# Fitting a nanobody to a RidA family protein

Our target was a RidA family protein from Actinoplanes.

Target sequence: MIEKFNPATVHEPPGYSHVTISSAGRLAHLAGQCPLDLDGKVVGEPGDFDAQTDQVIANCLAVLAAAGAEPGDVVRSVIYVVSSETAVLASVWDRLNASPLAPAFGTASTLLGVAALGFGGQLVEIDLTAALA

Starting nanobody, numbered sequentially along the chain: EVQLVESGGGQVETGGSLRLSCQASGSISSLSAMAWFRQRPGKEREFVATIYIKDGSTTYGSSVKGRFTISRDNAKSTVYLQMNSLKPEDTAVYYCYASALGRMSWGQGTQVTVSS

Structure prediction before any mutation:
């Protein structure tokens, strides 16, 4: 069982939860998911945040399923975006929350801009923790 | 600020069809996506379908792919969900969703009931 709440003493979050509590005896800690296809290549044209976000979504869904989890089992998410522009961060956030992975982002979530990620041309990375039954 | 109004819910037999509509109003020039989510009895809200405003591309939840179709009338700022081959497990409150500049807007929901 996963409990989510927002104490009244802190601002209303835009779609995530300030706190996620689980009673799970097992946790799945996913590696940061990158926008790589099965051949290990970053997808899309250079600078294509949307294509990379979609590939990261697909990779997160696949790894969650392999771990025996669904997006609703996620208790913590961290979203890394290569940009200093808050409009770009918001665009990635919007796309994530309009996707099959959306339940993962109603949890305790962090969205941040970074200078670079580990693969050449990489713009997006997502790091999830899920509670297993 | 975006307001969403759903319509088209109702009761239908297994195998039947319904079409849901969602009209967006207010500060709609910055919309990035419109979507449908649903909440089945005793379950958390789950993803159904999305249409992205930029390029019209669509994404579907695995349980509805091939049976449901999301579409958009750009002139009316209206999104539709055509639901075919309905099953009892599709019984839920269906919520329209819109995202814009990091803000989320939800409709009030419309009930869909699929009888055996």
């Amino acid at each position: 069982m996963i409990e989510k709440f927002n104490p009244a003493t802190v601002h209303e979050p835009p779609g995530y939860s300030h706190v996620t509590i689980s009673s799970a005896g097992r946790l799945a800690h996913l590696a940061g998911q990158c926008p790589l296809d099965l051949d290990g290549k970053v997808v899309g044209e250079p600078g294509d945040f949307d294509a990379q976000t979609d590939q990261v979504i697909a990779n997160c869904l696949a790894v969650l399923a392999a771990a025996g989890a669904e997006p609703g089992d996620v208790v913590r998410s961290v979203i890394y975006v290569v940009s200093s522009e808050t409009a770009v961060l918001a665009s990635v956030w919007d796309r994530l929350n309009a996707s099959p992975l959306a339940p993962a982002f109603g949890t305790a979530s962090t969205l941040l801009g970074v200078a670079a990620l580990g693969f050449g041309g990489q713009l997006v990375e997502i790091d999830l923790t899920a509670a297993l039954a | 600020e975006v307001q969403l109004v759903e319509s088209g819910g109702g009761q239908v037999e297994t195998g039947g069809s319904l079409r849901l509509s969602c009209q967006a109003s207010g500060s709609i020039s910055s919309l990035s996506a419109m979507a449908w989510f649903r909440q089945r009895p005793g379950k958390e809200r789950e993803f159904v379908a999305t249409i992205y405003i930029k390029d019209g591309s669509t994404t579907y939840g695995s349980s509805v792919k091939g049976r449901f179709t999301i579409s958009r009338d750009n002139a009316k700022s209206t999104v539709y969900l055509q639901m075919n081959s309905l099953k009892p497990e599709d019984t839920a409150v269906y919520y329209c969703y819109a995202s814009a500049l990091g803000r989320m807007s939800w409709g009030q929901g419309t009930q869909v009931t699929v009888s055996s």

Nothing was measured in a lab: the structures and the effect of every mutation were computed predictions.

## Around target N97 and A98

Let's begin with Y97Q+S99R, both in the binder's CDR3. Binder Y97 rested against target N97 and A98, and binder S99 sat against target D94. The prediction marked the pair as strongly affinity-reducing, so the starting nanobody remained our baseline. No reliable bound arrangement emerged, which left no new contacts to inspect. The design had lost an aromatic ring and gained a long, charged side chain, and this comparison alone could not separate the two.

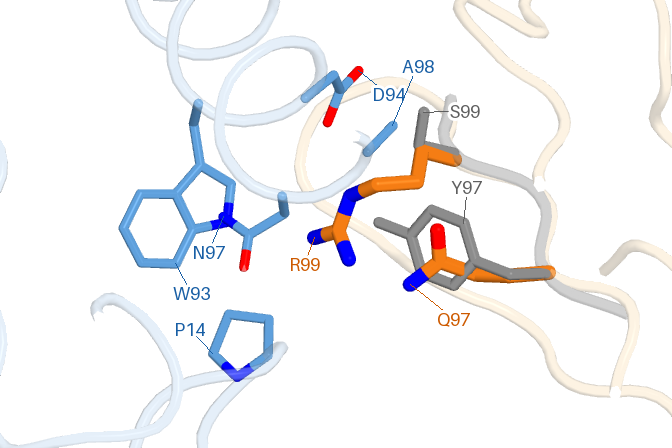
Binder Y97Q+S99R near target D94, N97 and A98, with old side chains in gray, new ones in orange and target residues in blue. Only one of the repeated predictions is pictured each time, with dashes for its possible hydrogen bonds; the text goes by what most predictions agree on, which may be fewer bonds.

Over in CDR2 came T50S+Y52P. Binder T50 touched target A98 and hydrogen-bonded to its backbone, while binder Y52 lay against target R95. Together, these mutations were predicted to disfavor binding heavily, and the nanobody could not be placed with confidence. Serine keeps the hydroxyl but lacks threonine's methyl group, and proline replaces an aromatic side chain while restricting the backbone. Lost packing, a distorted loop or both may have been responsible.

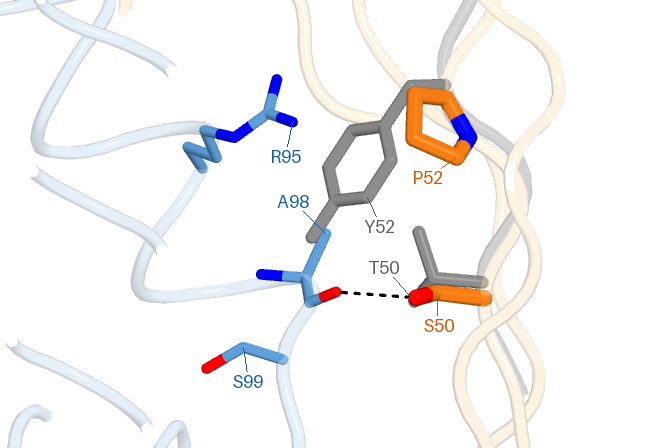
Binder T50S+Y52P beside target R95, A98 and S99.

Y97I changed a single binder residue, the tyrosine lying on target N97 and A98. There was reason to expect weaker binding from it. The isoleucine only grazed target N97. Binder G102 gained a backbone hydrogen bond to target W93, but binder F47 lost its contact with target A98, and binder M104 came away from target G15 and W93. A short, branched side chain probably could not match the reach of the ring, and the baseline kept its tyrosine.

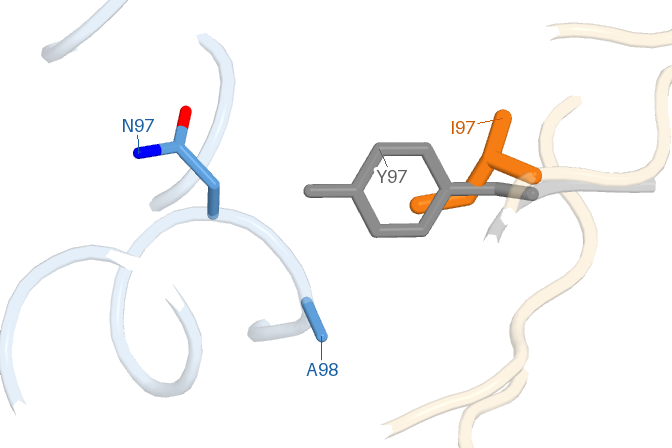
Binder Y97I next to target N97 and A98.

## The contacts with target D94

S32T+L101I involved two binder residues that hydrogen-bonded to target D94: S32 in CDR1 and, through its backbone, L101 in CDR3. In the prediction, the pair appeared to compromise binding, and it yielded no trustworthy complex. Both swaps look mild, but notice that each puts a branch right next to the backbone. That could have disturbed the geometry around target D94, although neither mutation could be singled out.

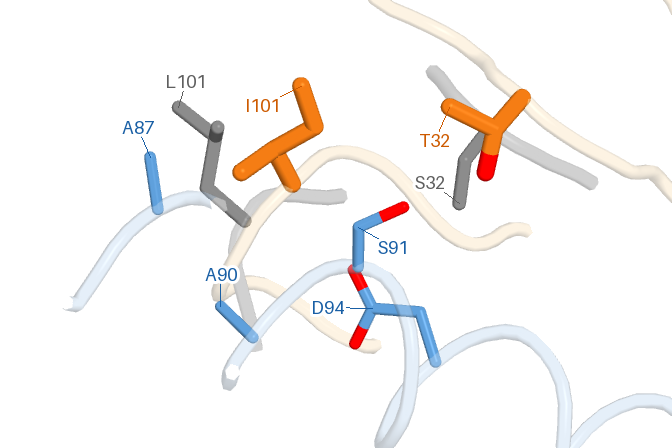
Binder S32T+L101I with target A87, A90, S91 and D94.

S99L+L101I combined that same isoleucine with a leucine in place of binder S99. Both old residues met target D94, the serine by packing and L101 through its backbone. The computed call was a large loss of binding, with no dependable placement on the target. A greasy leucine may have been a poor neighbor for a charged aspartate, but it was never tried without L101I.

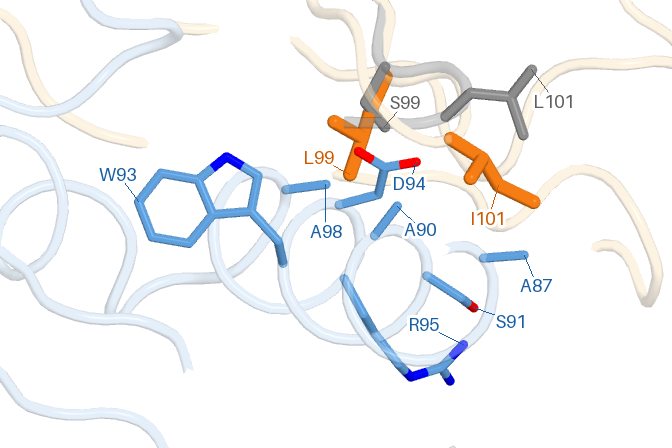
Binder S99L+L101I laid onto the baseline's pose, near target A90, W93, D94 and A98.

Then came S99R by itself, replacing the small binder serine that touched target D94. Its predicted effect was affinity-enhancing, and it became the new baseline. The arginine lay against target D94 and N97 and formed a salt bridge with D94, so its length and positive charge seemed to suit this acidic spot on the helix.

Elsewhere, binder Y52 gained a hydrogen bond to the backbone of target R95 and packing against target A98, and binder D55 formed a salt bridge with target R95. Some packing was given up: binder F47 with target A98, binder Y97 with target N97, and binder M104 with target W93. Now think back to our first design. It differed from this one only by Y97Q, which pointed to the glutamine as the trouble there.

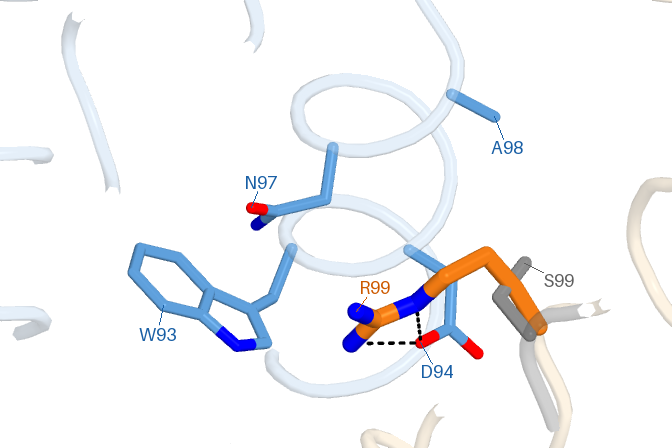
Binder S99R alongside target W93, D94, N97 and A98.

With S99R carried forward, the next design was S57M+R99Y. In the baseline, binder S57 in CDR2 hydrogen-bonded to target R95, and binder R99 held its salt bridge to target D94. The two mutations were computed to disfavor binding strongly, leaving no credible pose. Methionine lacks serine's hydroxyl and tyrosine lacks arginine's charge, so either could have removed a useful polar contact.

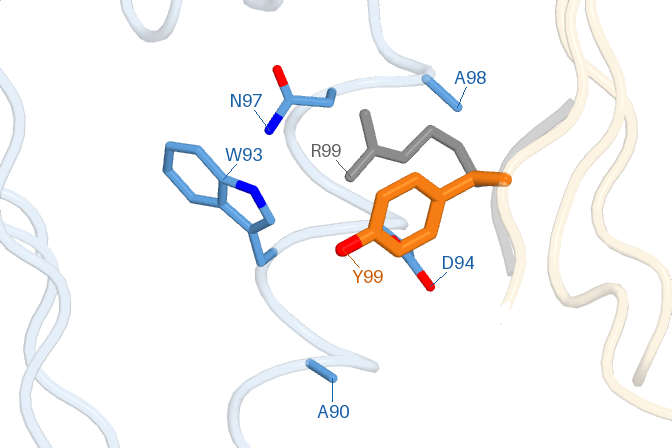
Binder R99Y, with the variant laid onto the baseline's pose, near target W93, D94 and N97.

## Target R95 and its neighbors

Y52F+Y97R altered two binder tyrosines. Y52 leaned on target R95 and A98 and hydrogen-bonded to the backbone of both, while Y97 now hydrogen-bonded to the backbone of target N97. The prediction gave us reason to expect much weaker binding, and the complex was too uncertain to read. Phenylalanine has no hydroxyl to offer, and arginine puts a flexible, charged chain where a ring had been. Either or both might have mattered.

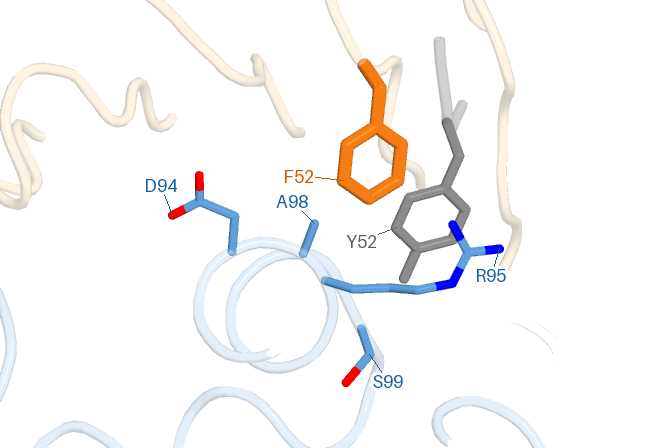
Binder Y52F facing target D94, R95, A98 and S99.

Consider next D55Y+G102R. Binder D55 paired with target R95, though it also lay near the like charge of target D50, and binder G102 made a backbone hydrogen bond to target D94. As modelled, this design appeared to compromise binding severely, and no convincing arrangement was found. Any relief from charge repulsion may have been outweighed by losing the salt bridge, or by fitting an arginine where there had been only glycine.

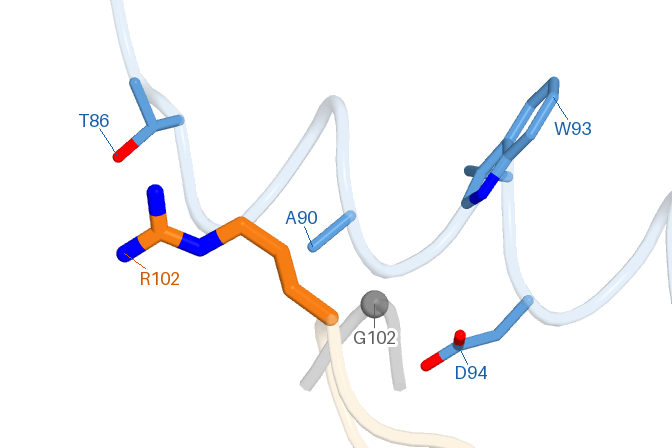
Binder G102R, with the variant superimposed on the baseline's pose, near target T86, A90, W93 and D94.

R99S+A100K removed the binder arginine that bridged to target D94 and put a lysine next door, where binder A100 had only brushed that aspartate. The predicted binding call was essentially no change, so the baseline stayed.

The restored serine sat against target D94, and the lysine hardly reached it. Binder F47, Y97 and M104 recovered their earlier packing, while binder Y52 lost its packing with target A98, binder D55 its salt bridge, and binder T59 its contact with target P100. Perhaps keeping a positive charge nearby made up for the arginine, but the contacts showed no replacement salt bridge.

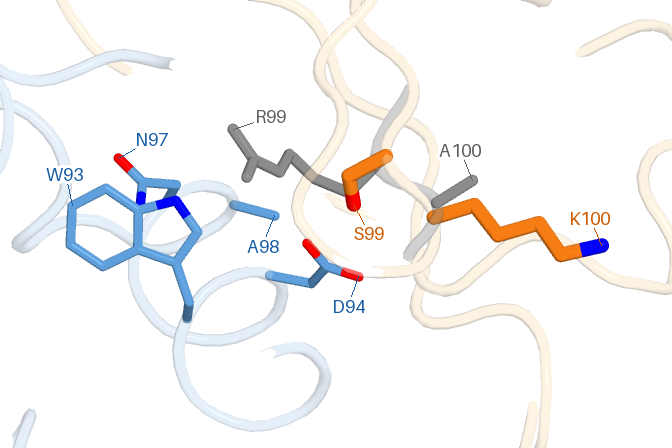
Binder R99S+A100K beside target W93, D94, N97 and A98.

## Along CDR3

R99H changed only the binder arginine that reached across target D94 and N97. It was predicted to be sharply affinity-reducing, and the nanobody had no well-defined place on the target. Histidine is shorter and mostly uncharged at neutral pH, so it would be unlikely to keep the salt bridge. Since the uncharged serine had allowed a defined complex, the ring's shape probably counted against it too.

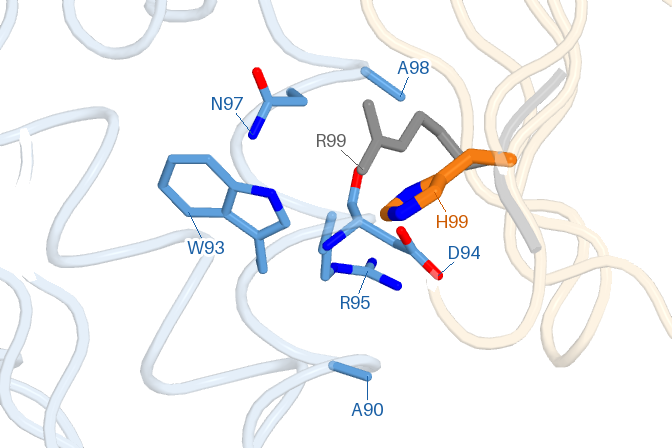
Binder R99H laid onto the baseline's pose, among target W93, D94, R95 and N97.

Further along the loop was G102A+R103K. Binder G102 bonded to target D94 through its backbone, and binder R103 made only glancing contact with that residue. These mutations had a roughly neutral influence on predicted binding and were not kept. The new alanine preserved the backbone hydrogen bond and settled against target A90, while the lysine stayed as peripheral as the arginine. There seemed to be room for a methyl group, though the pair brought no net benefit.

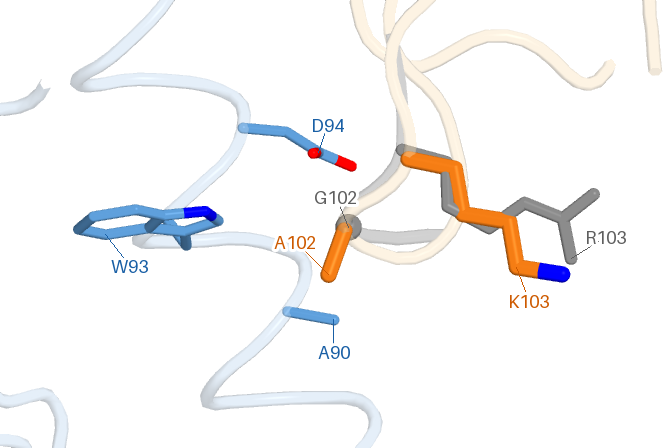
Binder G102A+R103K near target A90, W93 and D94.

R103K+M104Q again replaced the binder arginine at the fringe of target D94, this time along with binder M104, which rested on target G15. There was reason to expect stronger binding, and both mutations joined S99R in the baseline.

The contacts did not explain the gain. The lysine scarcely met target D94, the glutamine only skimmed target G15, and the salt bridge between binder D55 and target R95 disappeared. A polar glutamine might have suited a partly exposed edge better than methionine, but neither mutation was tried alone, so the credit belonged to the pair.

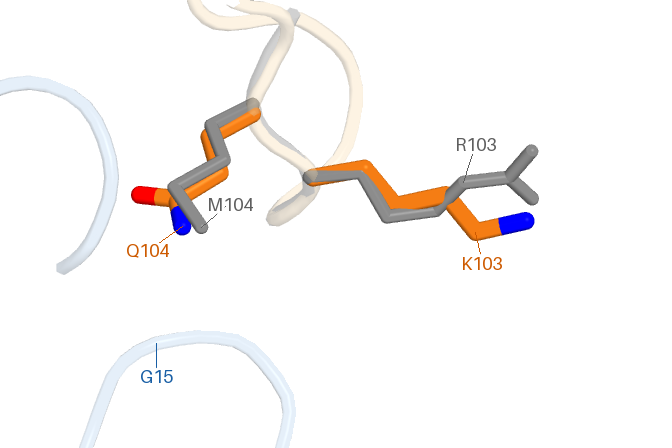
Binder R103K+M104Q with target G15.

Y97I then returned in this new setting, where binder Y97 made only faint contact with target N97 and A98. By the computation, it appeared to compromise binding greatly. The isoleucine again just brushed target N97, and binder S32 gained packing against target D94. Such small shifts did not account for so large a drop. The lesson was that a residue with little visible contact could still be hard to replace, possibly because it supported the surrounding binder surface.

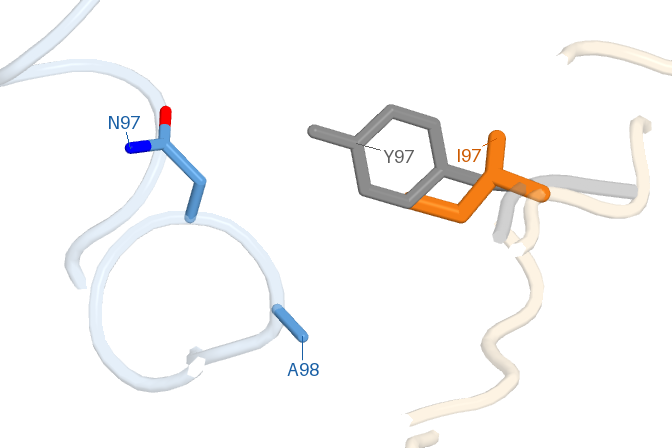
Binder Y97I opposite target N97 and A98.

R99W put the largest aromatic side chain in place of the binder arginine, which still touched target N97 and formed its salt bridge with target D94. The prediction labelled it strongly affinity-reducing and offered no reliable complex. As with histidine, the likely explanation was that a rigid ring supplied neither the charge nor the flexibility of arginine, while demanding much more room than serine.

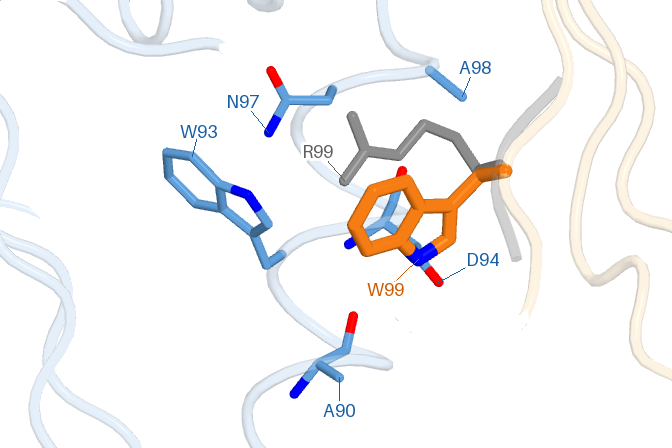
Binder R99W superimposed on the baseline's pose, near target A90, W93, D94 and N97.

## Where CDR2 and CDR3 meet target A98

Y52Q+Y97D brought us back to the two binder tyrosines. Y52 lay on target R95 and hydrogen-bonded to the backbone of target R95 and A98, while Y97 lightly touched target N97 and A98. The pair was predicted to disfavor binding by a wide margin, and its position on the target was unresolved. Both replacements can form hydrogen bonds, so polarity alone was apparently no substitute for the reach and flat surface of the two rings.

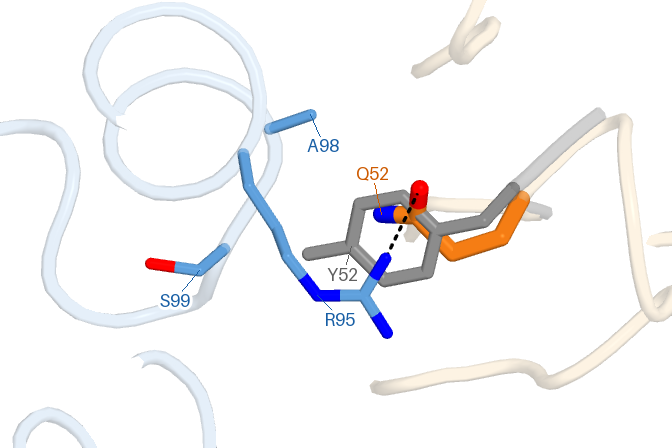
Binder Y52Q beside target R95, A98 and S99.

T50I exchanged a hydroxyl for hydrocarbon at binder T50, which sat against target A98 and hydrogen-bonded to its backbone. Here the expectation was for far weaker binding. The nanobody adopted a different pose, with the isoleucine against target P100. Its side chain could not make the old hydrogen bond, and that loss, perhaps with the extra bulk, probably unsettled the original arrangement.

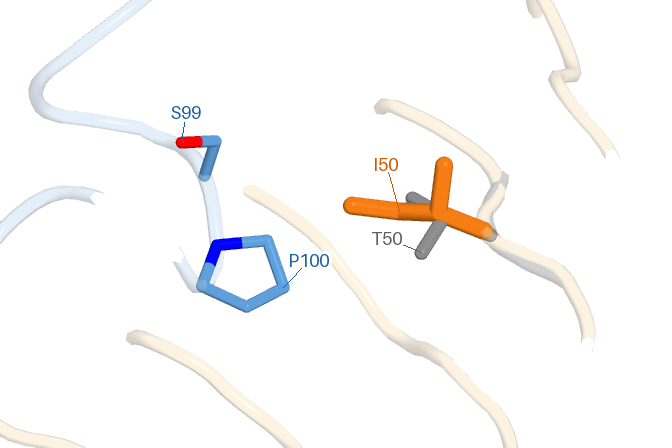
Binder T50I near target S99 and P100, with the old binder laid onto the new pose.

In Y52R+Y97L, arginine replaced the binder tyrosine that bonded to the backbone of target R95 and A98, and leucine replaced the one skimming target N97 and A98. The computed binding call was a large loss, without a pose we could trust. Arginine may have been repelled by target R95, and leucine may have fallen short as isoleucine had, but their effects could not be separated.

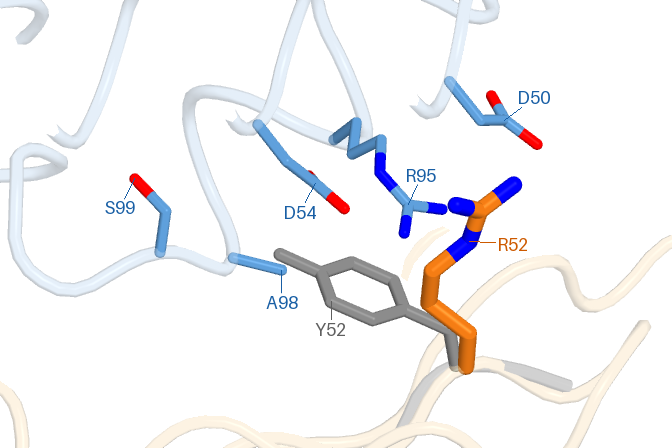
Binder Y52R, with the variant laid onto the baseline's pose, near target D50, R95 and A98.

## The interface as a whole

The best design overall carried S99R+R103K+M104Q. It was predicted to bind far better than the starting nanobody, with moderate confidence in the modelled interface.

Final sequence: EVQLVESGGGQVETGGSLRLSCQASGSISSLSAMAWFRQRPGKEREFVATIYIKDGSTTYGSSVKGRFTISRDNAKSTVYLQMNSLKPEDTAVYYCYARALGKQSWGQGTQVTVSS

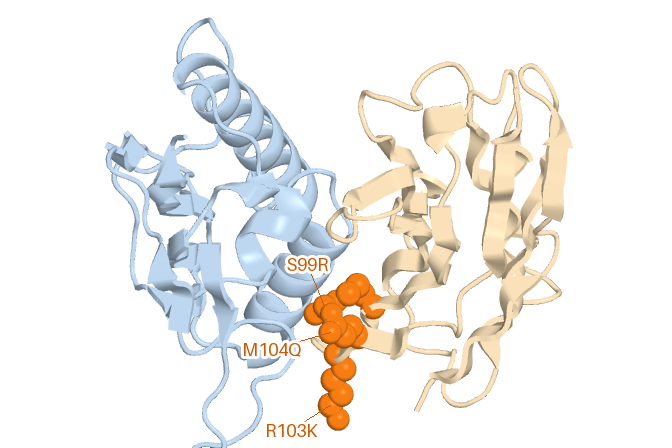
The whole final complex, with the target in pale blue, the binder in pale orange and the side chains of S99R+R103K+M104Q as orange spheres.

So what did this target want from a binder? The predictions favored surrounding target D94 with polar partners: a hydrogen bond from binder S32, backbone hydrogen bonds from binder L101 and G102, and a salt bridge from arginine at binder position 99. Serine was workable at that position, but every design with a ring or a leucine there fared much worse.

They also favored keeping binder T50 and Y52, whose hydroxyl-bearing side chains met the target backbone at A98 and, for Y52, at R95, although Y52 was only ever changed in pairs. Tyrosine was preferred at binder position 97, even when its contacts looked slight. Binder F37 against target A102, binder F47 and T59 around target P100, and the salt bridge from binder K54 to target D50 completed the interface, but were never varied.

The room for change lay in CDR3, where paired mutations accommodated lysine at binder position 100 or alanine at 102, and where lysine at 103 with glutamine at 104 improved predicted binding. What the predictions argued against most clearly was an aromatic ring at binder position 99, a purely hydrophobic replacement for binder T50, and giving up binder Y97.